# Changing a nanobody against an ArnR1-like winged helix-turn-helix protein

The target is a bacterial ArnR1-like winged helix-turn-helix domain-containing protein.

Target sequence: MNIGLDGKAVSGATGKQKASVGQRRSNIEIIADMLRVGENGAGKTEIMYTANMSYHQIQKYLEYLVNQGFINKINIDNTMIAYQVTEPGFKLLKAIDTLLEMLESAEDAKR

Starting nanobody, numbered sequentially along the chain: QVQLQESGGGLVQPGGSLRLSCIASGRTSSINAIGWFRQVPGKERTFVSGIIWSSGRAYYVNSVKGRFTISRDRAKNTVYLQMNSLKPEDTAVYYCAAIGSNGGYDYWGQGTQVTVSS

Backbone model:
């Protein structure tokens, strides 16, 4: 699986943007969104809708998160599958949130 | 590595109530979910209700929605199945089962008999 990460912070000094602007989420932001949905257990379709993912995205990222142990696939019944964030998955989400807060604090320090 | 022990079964009249308990012991930190199944002689076990251990999110087969309530007490490593408005078709041996790391029901209790008859 290819997880592409942008290594540089982006200053948005120019460019017109709306709240839901056309900026694509980084792979890390997509992972965080999935982990937030899965904190209380969720079905695949629920994750896809709530995290605003395409079918191809959900197939790739969900497989990755399960294989890495950040989400458990739980077969409750033949027709009911829950994806539940694990303790390592909670730690990953917290680390991502901390990173994003640090980047926002640097931005807010500008006046 | 996980042992499960059911209790609370018995004989009850139609419309009555019973509360089943499932106490988990052993390596309980590996439990991801606990489910209740039931079995009538000559038939396969069927799913009744399940609960995600960490979140408490509950699942039910349609025939028991509104009558059965599953809950868990993480401090006591116990899952409860409150069964209200019991019907003769609820008569079965009830098993609790646990999902561990492999994502399927690997651990099973011995079962407890529930009999609903007038």
């Amino acid at each position: 699986m290819n997880i592409g990460l942008d290594g540089k912070a982006v200053s948005g000094a120019t460019g017109k943007q709306k709240a839901s602007v056309g900026q694509r989420r980084s792979n890390i932001e997509i992972i965080a969104d999935m982990l937030r949905v899965g904190e209380n257990g969720a079905g695949k379709t629920e994750i896809m809708y709530t995290a605003n993912m395409s079918y191809h995205q959900i197939q790739k990222y969900l497989e990755y998160l399960v294989n890495q142990g950040f989400i458990n696939k739980i077969n409750i019944d033949n027709t009911m599958i829950a994806y539940q964030v694990t303790e390592p998955g909670f730690k990953l989400l917290k680390a991502i949130d901390t990173l994003l807060e640090m980047l926002e604090s640097a931005e807010d320090a500008k006046r | 590595q996980v042992q499960l022990q059911e209790s609370g079964g018995g004989l009850v009249q139609p419309g009555g109530s019973l509360r089943l308990s499932c106490i988990a012991s052993g390596r309980t930190s590996s439990i991801n979910a606990i489910g209740w199944f039931r079995q009538v002689p000559g038939k396969e076990r069927t799913f009744v209700s399940g609960i995600i251990w960490s979140s408490g999110r509950a699942y039910y087969v349609n025939s028991v929605k509104g009558r059965f309530t599953i809950s868990r007490d993480r401090a006591k490593n116990t899952v409860y199945l409150q069964m209200n408005s019991l019907k003769p078709e609820d008569t079965a041996v009830y098993y609790c089962a646990a999902i561990g790391s492999n994502g399927g029901y690997d651990y099973w209790g011995q079962g407890t008999q529930v009999t609903v008859s007038s």

All structures and binding outcomes here are computed, and none has been tested by experiment.

## Trial 1

Problem: If the starting binder changes S to G at position 55 (CDR2) and G to N at position 103 (CDR3), does predicted binding suffer?

Solution: No, it improves, and this becomes the running best. S55 hydrogen-bonds to target N40 and Q84, which G55 only grazes. G103 hydrogen-bonds to target N75, whereas N103 just brushes target K73 and I74. Binder I52 gains contact with target A82, but binder R57, I99 and Y105 lose packing. These contacts do not explain the gain.

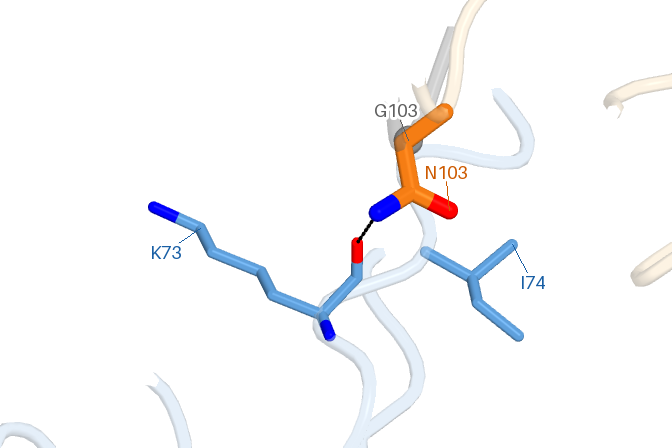
G to N at position 103 beside target K73 and I74, with the old side chain gray, the new one orange and target residues blue. Only one of the repeated predictions is pictured each time, with dashes for its possible hydrogen bonds; the text follows the consensus of the predictions, so the two can differ.

## Trial 2

Problem: Should the combination of N to Y at position 32 (CDR1), G to M at position 50 (CDR2) and N to Y at position 103 be avoided?

Solution: Yes, predicted binding drops sharply, and no reliable complex emerges. In the running best, N32 hydrogen-bonds to target N72, while G50 lies near target I76 and N103 near target K73 and I74. Larger side chains may crowd these strand residues, but no single change can be blamed.

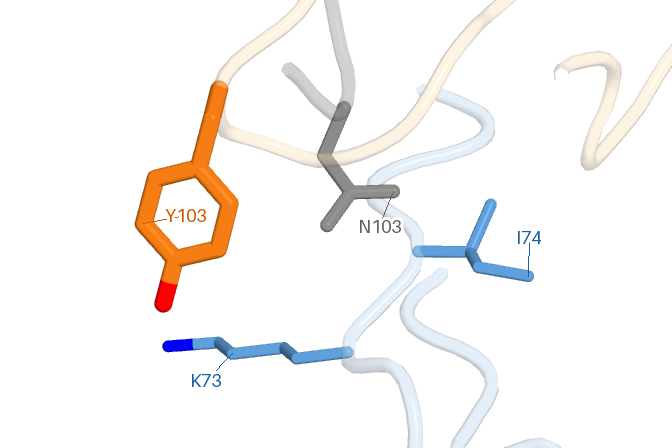
N to Y at position 103 near target K73 and I74, with the variant overlaid on the earlier design's pose.

## Trial 3

Problem: Imagine the running best with only R to T at position 57 (CDR2). How does its predicted affinity compare?

Solution: It is lower. R57 forms a salt bridge with E46 on a target helix and hydrogen-bonds to the backbone of target G41. The short, neutral T57 bonds only to the target's N40 backbone, suggesting that arginine's reach and charge matter.

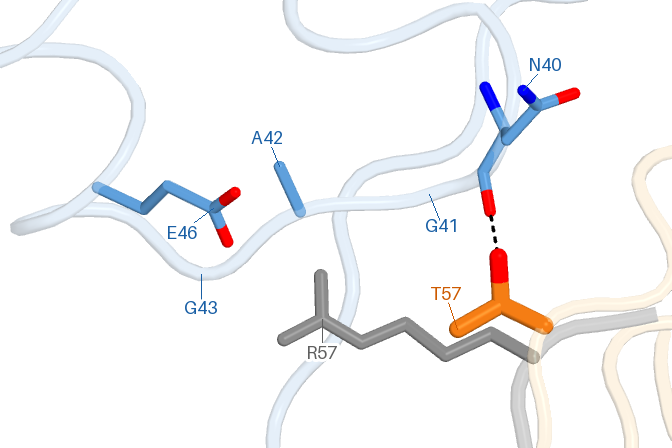
R to T at position 57, with target N40, G41 and E46.

## Trial 4

Problem: With N to K at position 32 and S to D at position 54 (CDR2), does modelled binding suffer?

Solution: No, it holds steady, and the running best stays. K32 still touches target N72 and I74 but lacks the hydrogen bond to N72. D54 rests against target Q84, where S54 makes a hydrogen bond. Neither bond appears essential.

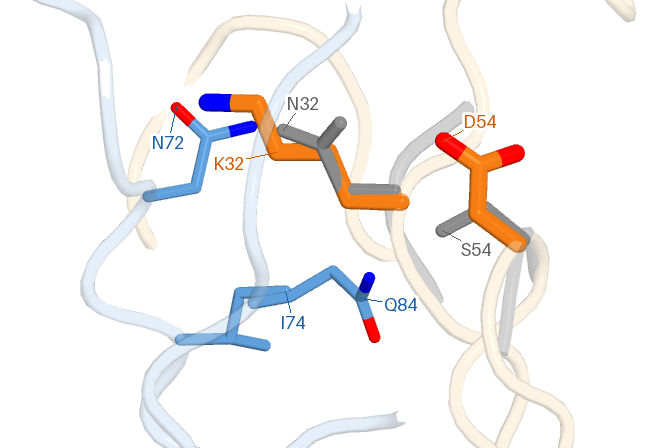
N to K at position 32 and S to D at position 54, with target N72, I74 and Q84.

## Trial 5

Problem: Should we avoid combining A to L at position 33 (CDR1), G to K at position 50 and Y to F at position 59 (CDR2)?

Solution: Yes, predicted binding drops. L33 fits more closely against target I74 and I76 than alanine does, and K50 adds a hydrogen bond to the target's I76 backbone. However, F59 loses tyrosine's contact with target A82, and binder framework residue F47 loses target I76, D77 and M80. The added bulk may displace more useful packing.

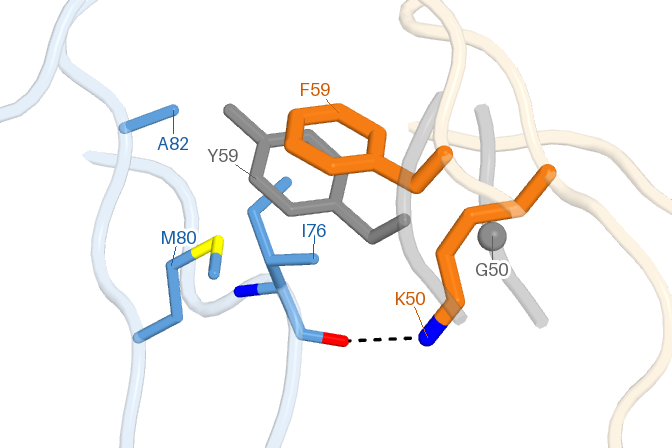
Y to F at position 59 and G to K at position 50, with target I76, M80 and A82.

## Trial 6

Problem: Picture three CDR2 changes: I to V at position 52, S to E at position 54 and G to R at position 55. How does the expected affinity compare with the running best?

Solution: It is lower. I52 nestles against target I74, I76, A82 and Q84, which V52 only skims. E54 loses serine's hydrogen bond to target Q84. R55 gains contact with target N40, Q84 and F90, and binder Y105 packs against target I76, but these gains apparently do not compensate.

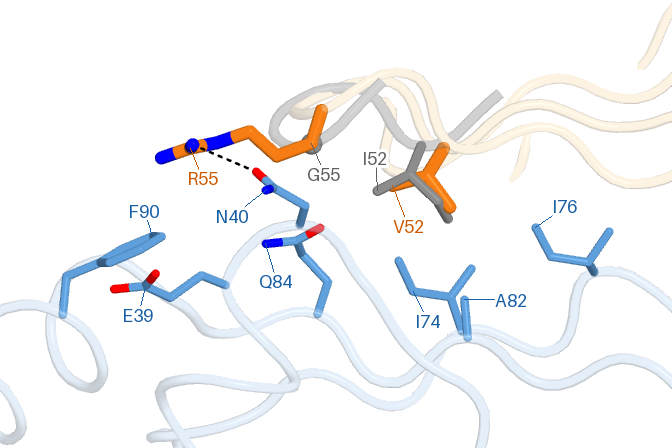
I to V at position 52 and G to R at position 55, with target N40, I74, I76, A82, Q84 and F90.

## Trial 7

Problem: If we change I to K at position 52 and Y to F at position 105 (CDR3), does predicted binding suffer?

Solution: Yes, severely, and the binder can no longer be placed with confidence. Lysine brings a charge to the largely nonpolar patch that I52 covers. Phenylalanine lacks the hydroxyl that probably makes Y105's hydrogen bond to the target's I76 backbone. Either could be responsible.

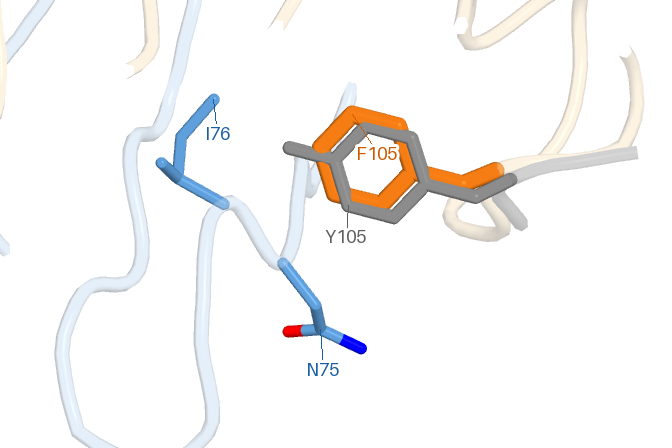
Y to F at position 105 near target N75 and I76, with the variant overlaid on the earlier design's pose.

## Trial 8

Problem: Should S to R at position 101 (CDR3) be avoided?

Solution: Not necessarily; it is predicted to be neutral. Neither residue keeps lasting contact with the target, which probably explains the tolerance. Binder R57 regains packing with target G41, but the running best stays.

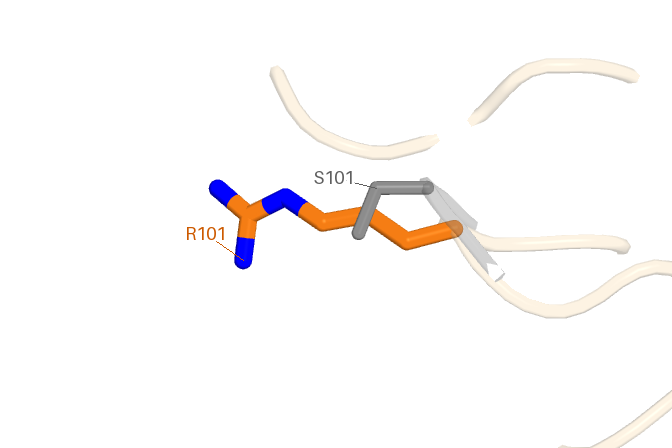
S to R at position 101, with no target residue close enough to draw.

## Trial 9

Problem: Imagine a binder differing from the running best only by G to D at position 50. How does its computed affinity compare?

Solution: It is far lower, with no dependable binding arrangement. G50 sits just beside target I76, so aspartate may bury a negative charge against a hydrophobic side chain. Size alone seems an incomplete explanation, since the longer lysine still allows a complex in trial 5.

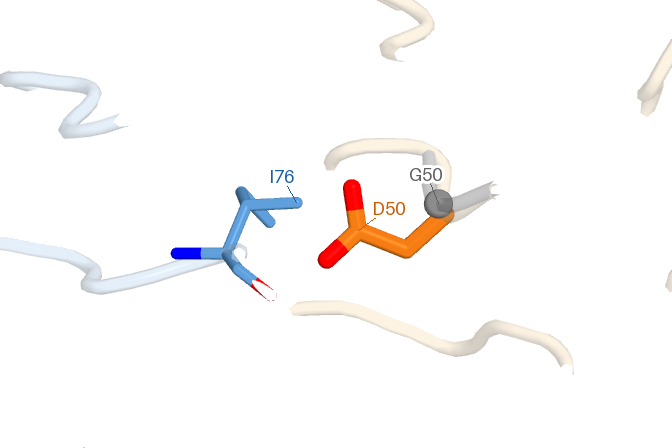
G to D at position 50 near target I76, with the variant overlaid on the earlier design's pose.

## Trial 10

Problem: With N to L at position 32, I to V at position 52 and G to K at position 104 (CDR3), does predicted binding suffer?

Solution: No, it improves, and all three enter the running best. L32 gives up the hydrogen bond to target N72 but offers target I74 a nonpolar partner. V52 keeps only target Q84 from isoleucine's contacts, and K104, like glycine, has no steady partner.

Elsewhere, binder N103 gains a hydrogen bond to the target's N75 backbone, while binder R57 and Y105 settle against target G41 and I76, respectively. This closer fit may explain the gain, though no change is isolated. Valine at position 52 is evidently tolerable here, despite trial 6.

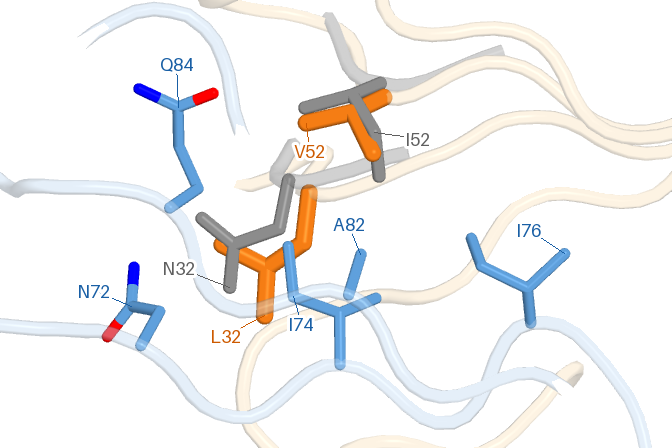
I to V at position 52 and N to L at position 32, with target N72, I74, I76, A82 and Q84.

## Trial 11

Problem: Should V to A at position 52 together with G to R at position 55 be avoided?

Solution: Yes, modelled binding falls steeply. A52 hardly reaches target Q84, which V52 rests against. In the running best, the G55 backbone hydrogen-bonds to that glutamine; R55 touches target N40 and Q84 but loses the bond. Both variants with R55 fare worse, hinting that glycine suits this spot, though neither tests arginine alone.

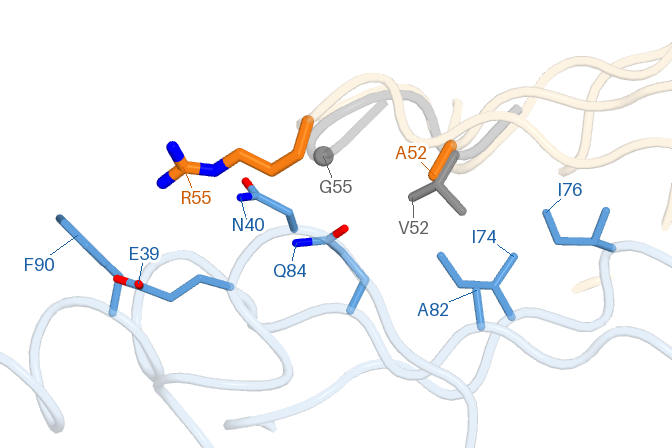
G to R at position 55 and V to A at position 52, with target N40, I74, I76, A82 and Q84.

## Trial 12

Problem: Suppose the running best takes S to K at position 54 and S to T at position 101. How does its predicted affinity compare?

Solution: It is roughly unchanged, so neither change is kept. K54 lies closer against target Q84 than serine does and forms a salt bridge with target E87. T101, like S101, has no stable contact. The salt bridge may be too exposed to water to add much.

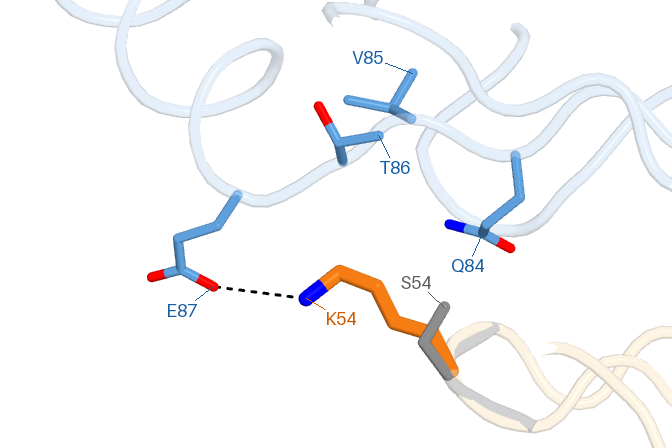
S to K at position 54, with target Q84 and E87.

## Trial 13

Problem: If we change Y to W at position 59, does expected binding suffer?

Solution: No, it improves, giving a new running best. W59 keeps tyrosine's contacts with target I76, M80 and A82 and also reaches A42 in a target loop. The larger ring probably covers this hydrophobic patch more fully. Binder I99 and N103 gain packing with target I74, and binder R57 trades its hydrogen bond to the target's G41 backbone for one to the N40 backbone.

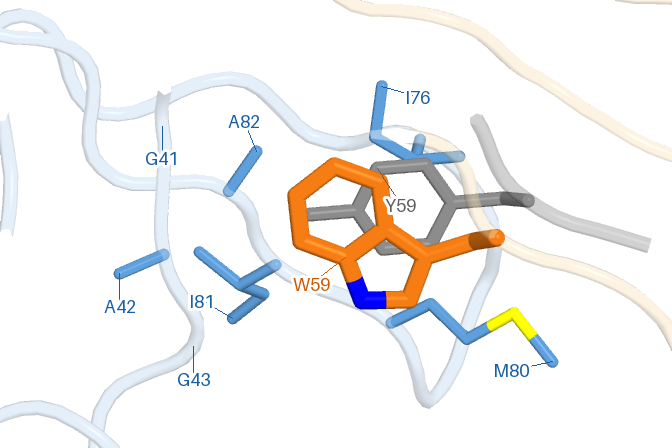
Y to W at position 59, with target A42, I76, M80 and A82.

## Trial 14

Problem: Should S to A at position 54 be avoided?

Solution: Not necessarily; predicted binding is about the same, and the running best stays. Both residues lean against target Q84, so the serine hydroxyl appears dispensable. Binder N103 loses contact with target I74 at no evident cost.

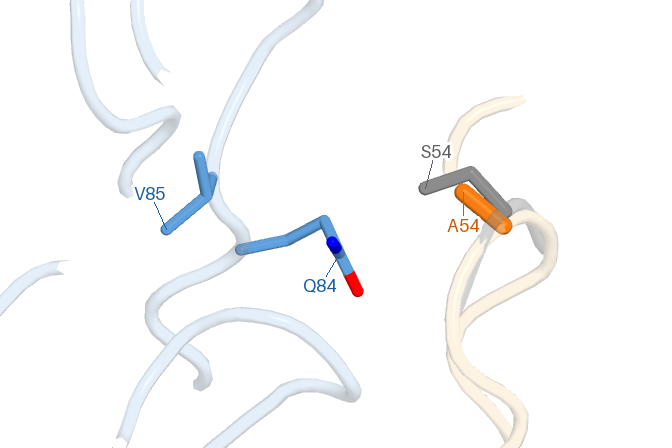
S to A at position 54, with target Q84 and V85.

## Trial 15

Problem: Imagine the running best with V to Y at position 52 and W to H at position 59. How does its modelled affinity compare?

Solution: It is much lower, and no convincing complex forms. Tyrosine may be too large for valine's place beside target Q84. Histidine, smaller and more polar than tryptophan, may cover target A42, I76, M80 and A82 poorly. Their effects cannot be separated.

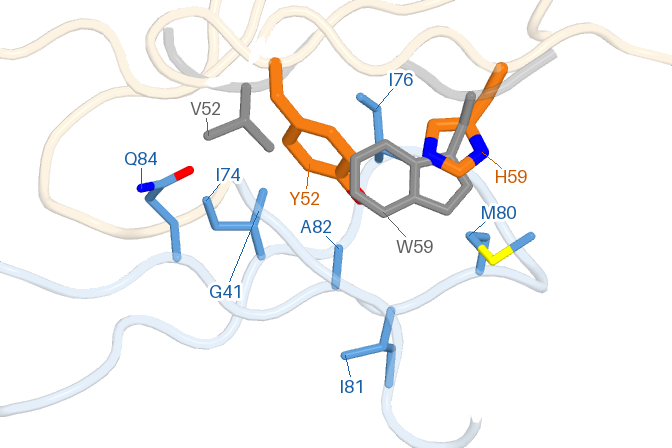
V to Y at position 52 and W to H at position 59, with target I76, M80, A82 and Q84.

## Trial 16

Problem: With A to L at position 33 and G to D at position 50, does predicted binding suffer?

Solution: Yes, greatly, and the binder's placement becomes uncertain. A33 and G50 both lie lightly against target I76, with A33 also near target I74. Aspartate alone is similarly damaging in trial 9, so it may account for the loss, and leucine does not rescue it.

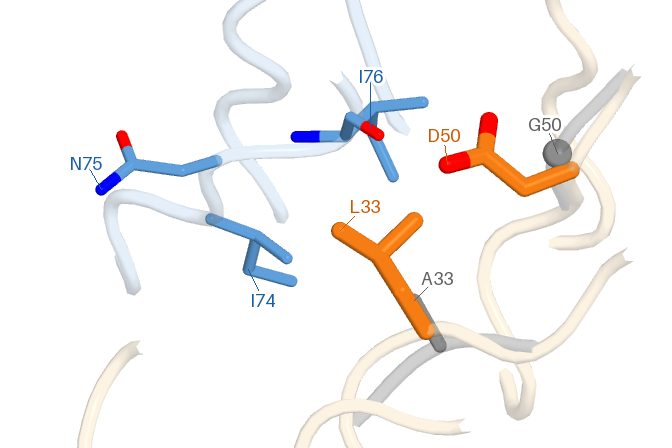
A to L at position 33 and G to D at position 50 near target I74, N75 and I76, with the variant overlaid on the earlier design's pose.

## Trial 17

Problem: Should Y to M at position 105 be avoided?

Solution: Yes, computed binding drops sharply. Y105 lies against target I76 and hydrogen-bonds to its backbone, whereas M105 makes only glancing contact. Binder I99 picks up target I76, but binder N103 loses packing with target I74 and N75. Together with trial 7, this suggests that tyrosine's hydroxyl helps anchor CDR3.

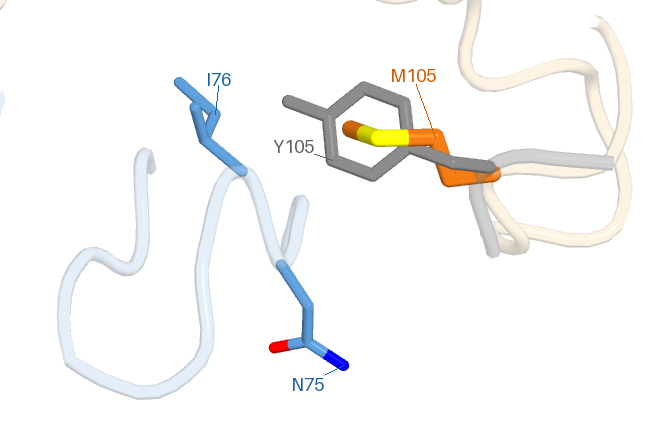
Y to M at position 105, with target N75 and I76.

## What this target wants from a binder

The overall best design comes from trial 13 and carries L32, V52, G55, W59, N103 and K104. It has a confidently modelled interface and is predicted to bind far better than the start.

Final sequence: QVQLQESGGGLVQPGGSLRLSCIASGRTSSILAIGWFRQVPGKERTFVSGIVWSGGRAWYVNSVKGRFTISRDRAKNTVYLQMNSLKPEDTAVYYCAAIGSNNKYDYWGQGTQVTVSS

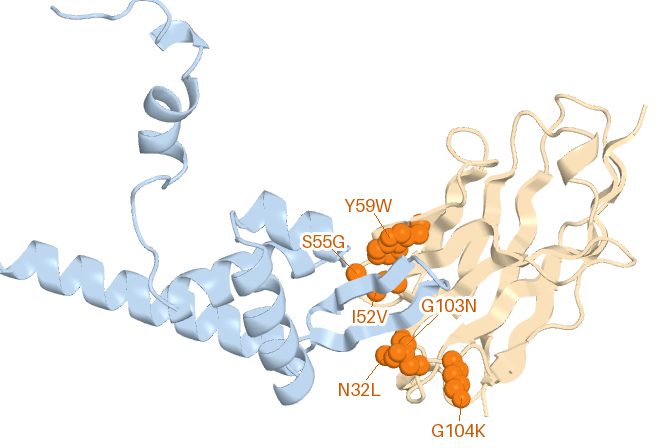
The final complex, with the target pale blue, the binder pale orange and side chains that differ from the start as orange spheres.

The predictions favor covering the target's hydrophobic strand residues while anchoring the edges with polar contacts. Binder F47 and W59 supply aromatic surface around target I76 and M80, and L32 and I99 meet target I74. Single changes support tryptophan at binder position 59, arginine at 57 opposite target E46, and tyrosine at 105 beside target I76.

Less directly, they favor valine or isoleucine at binder position 52 and glycine at 55, both near target Q84, and asparagine at 103, which bonds to the backbone of target K73 and N75. Binder positions 54 and 101 tolerate varied side chains.

The predictions most clearly disfavor aspartate at binder position 50, threonine at 57 and methionine at 105. Bulk at positions 33 and 50, arginine at 55, and lysine, alanine or tyrosine at 52 also appear only in poorer designs, though always alongside other changes.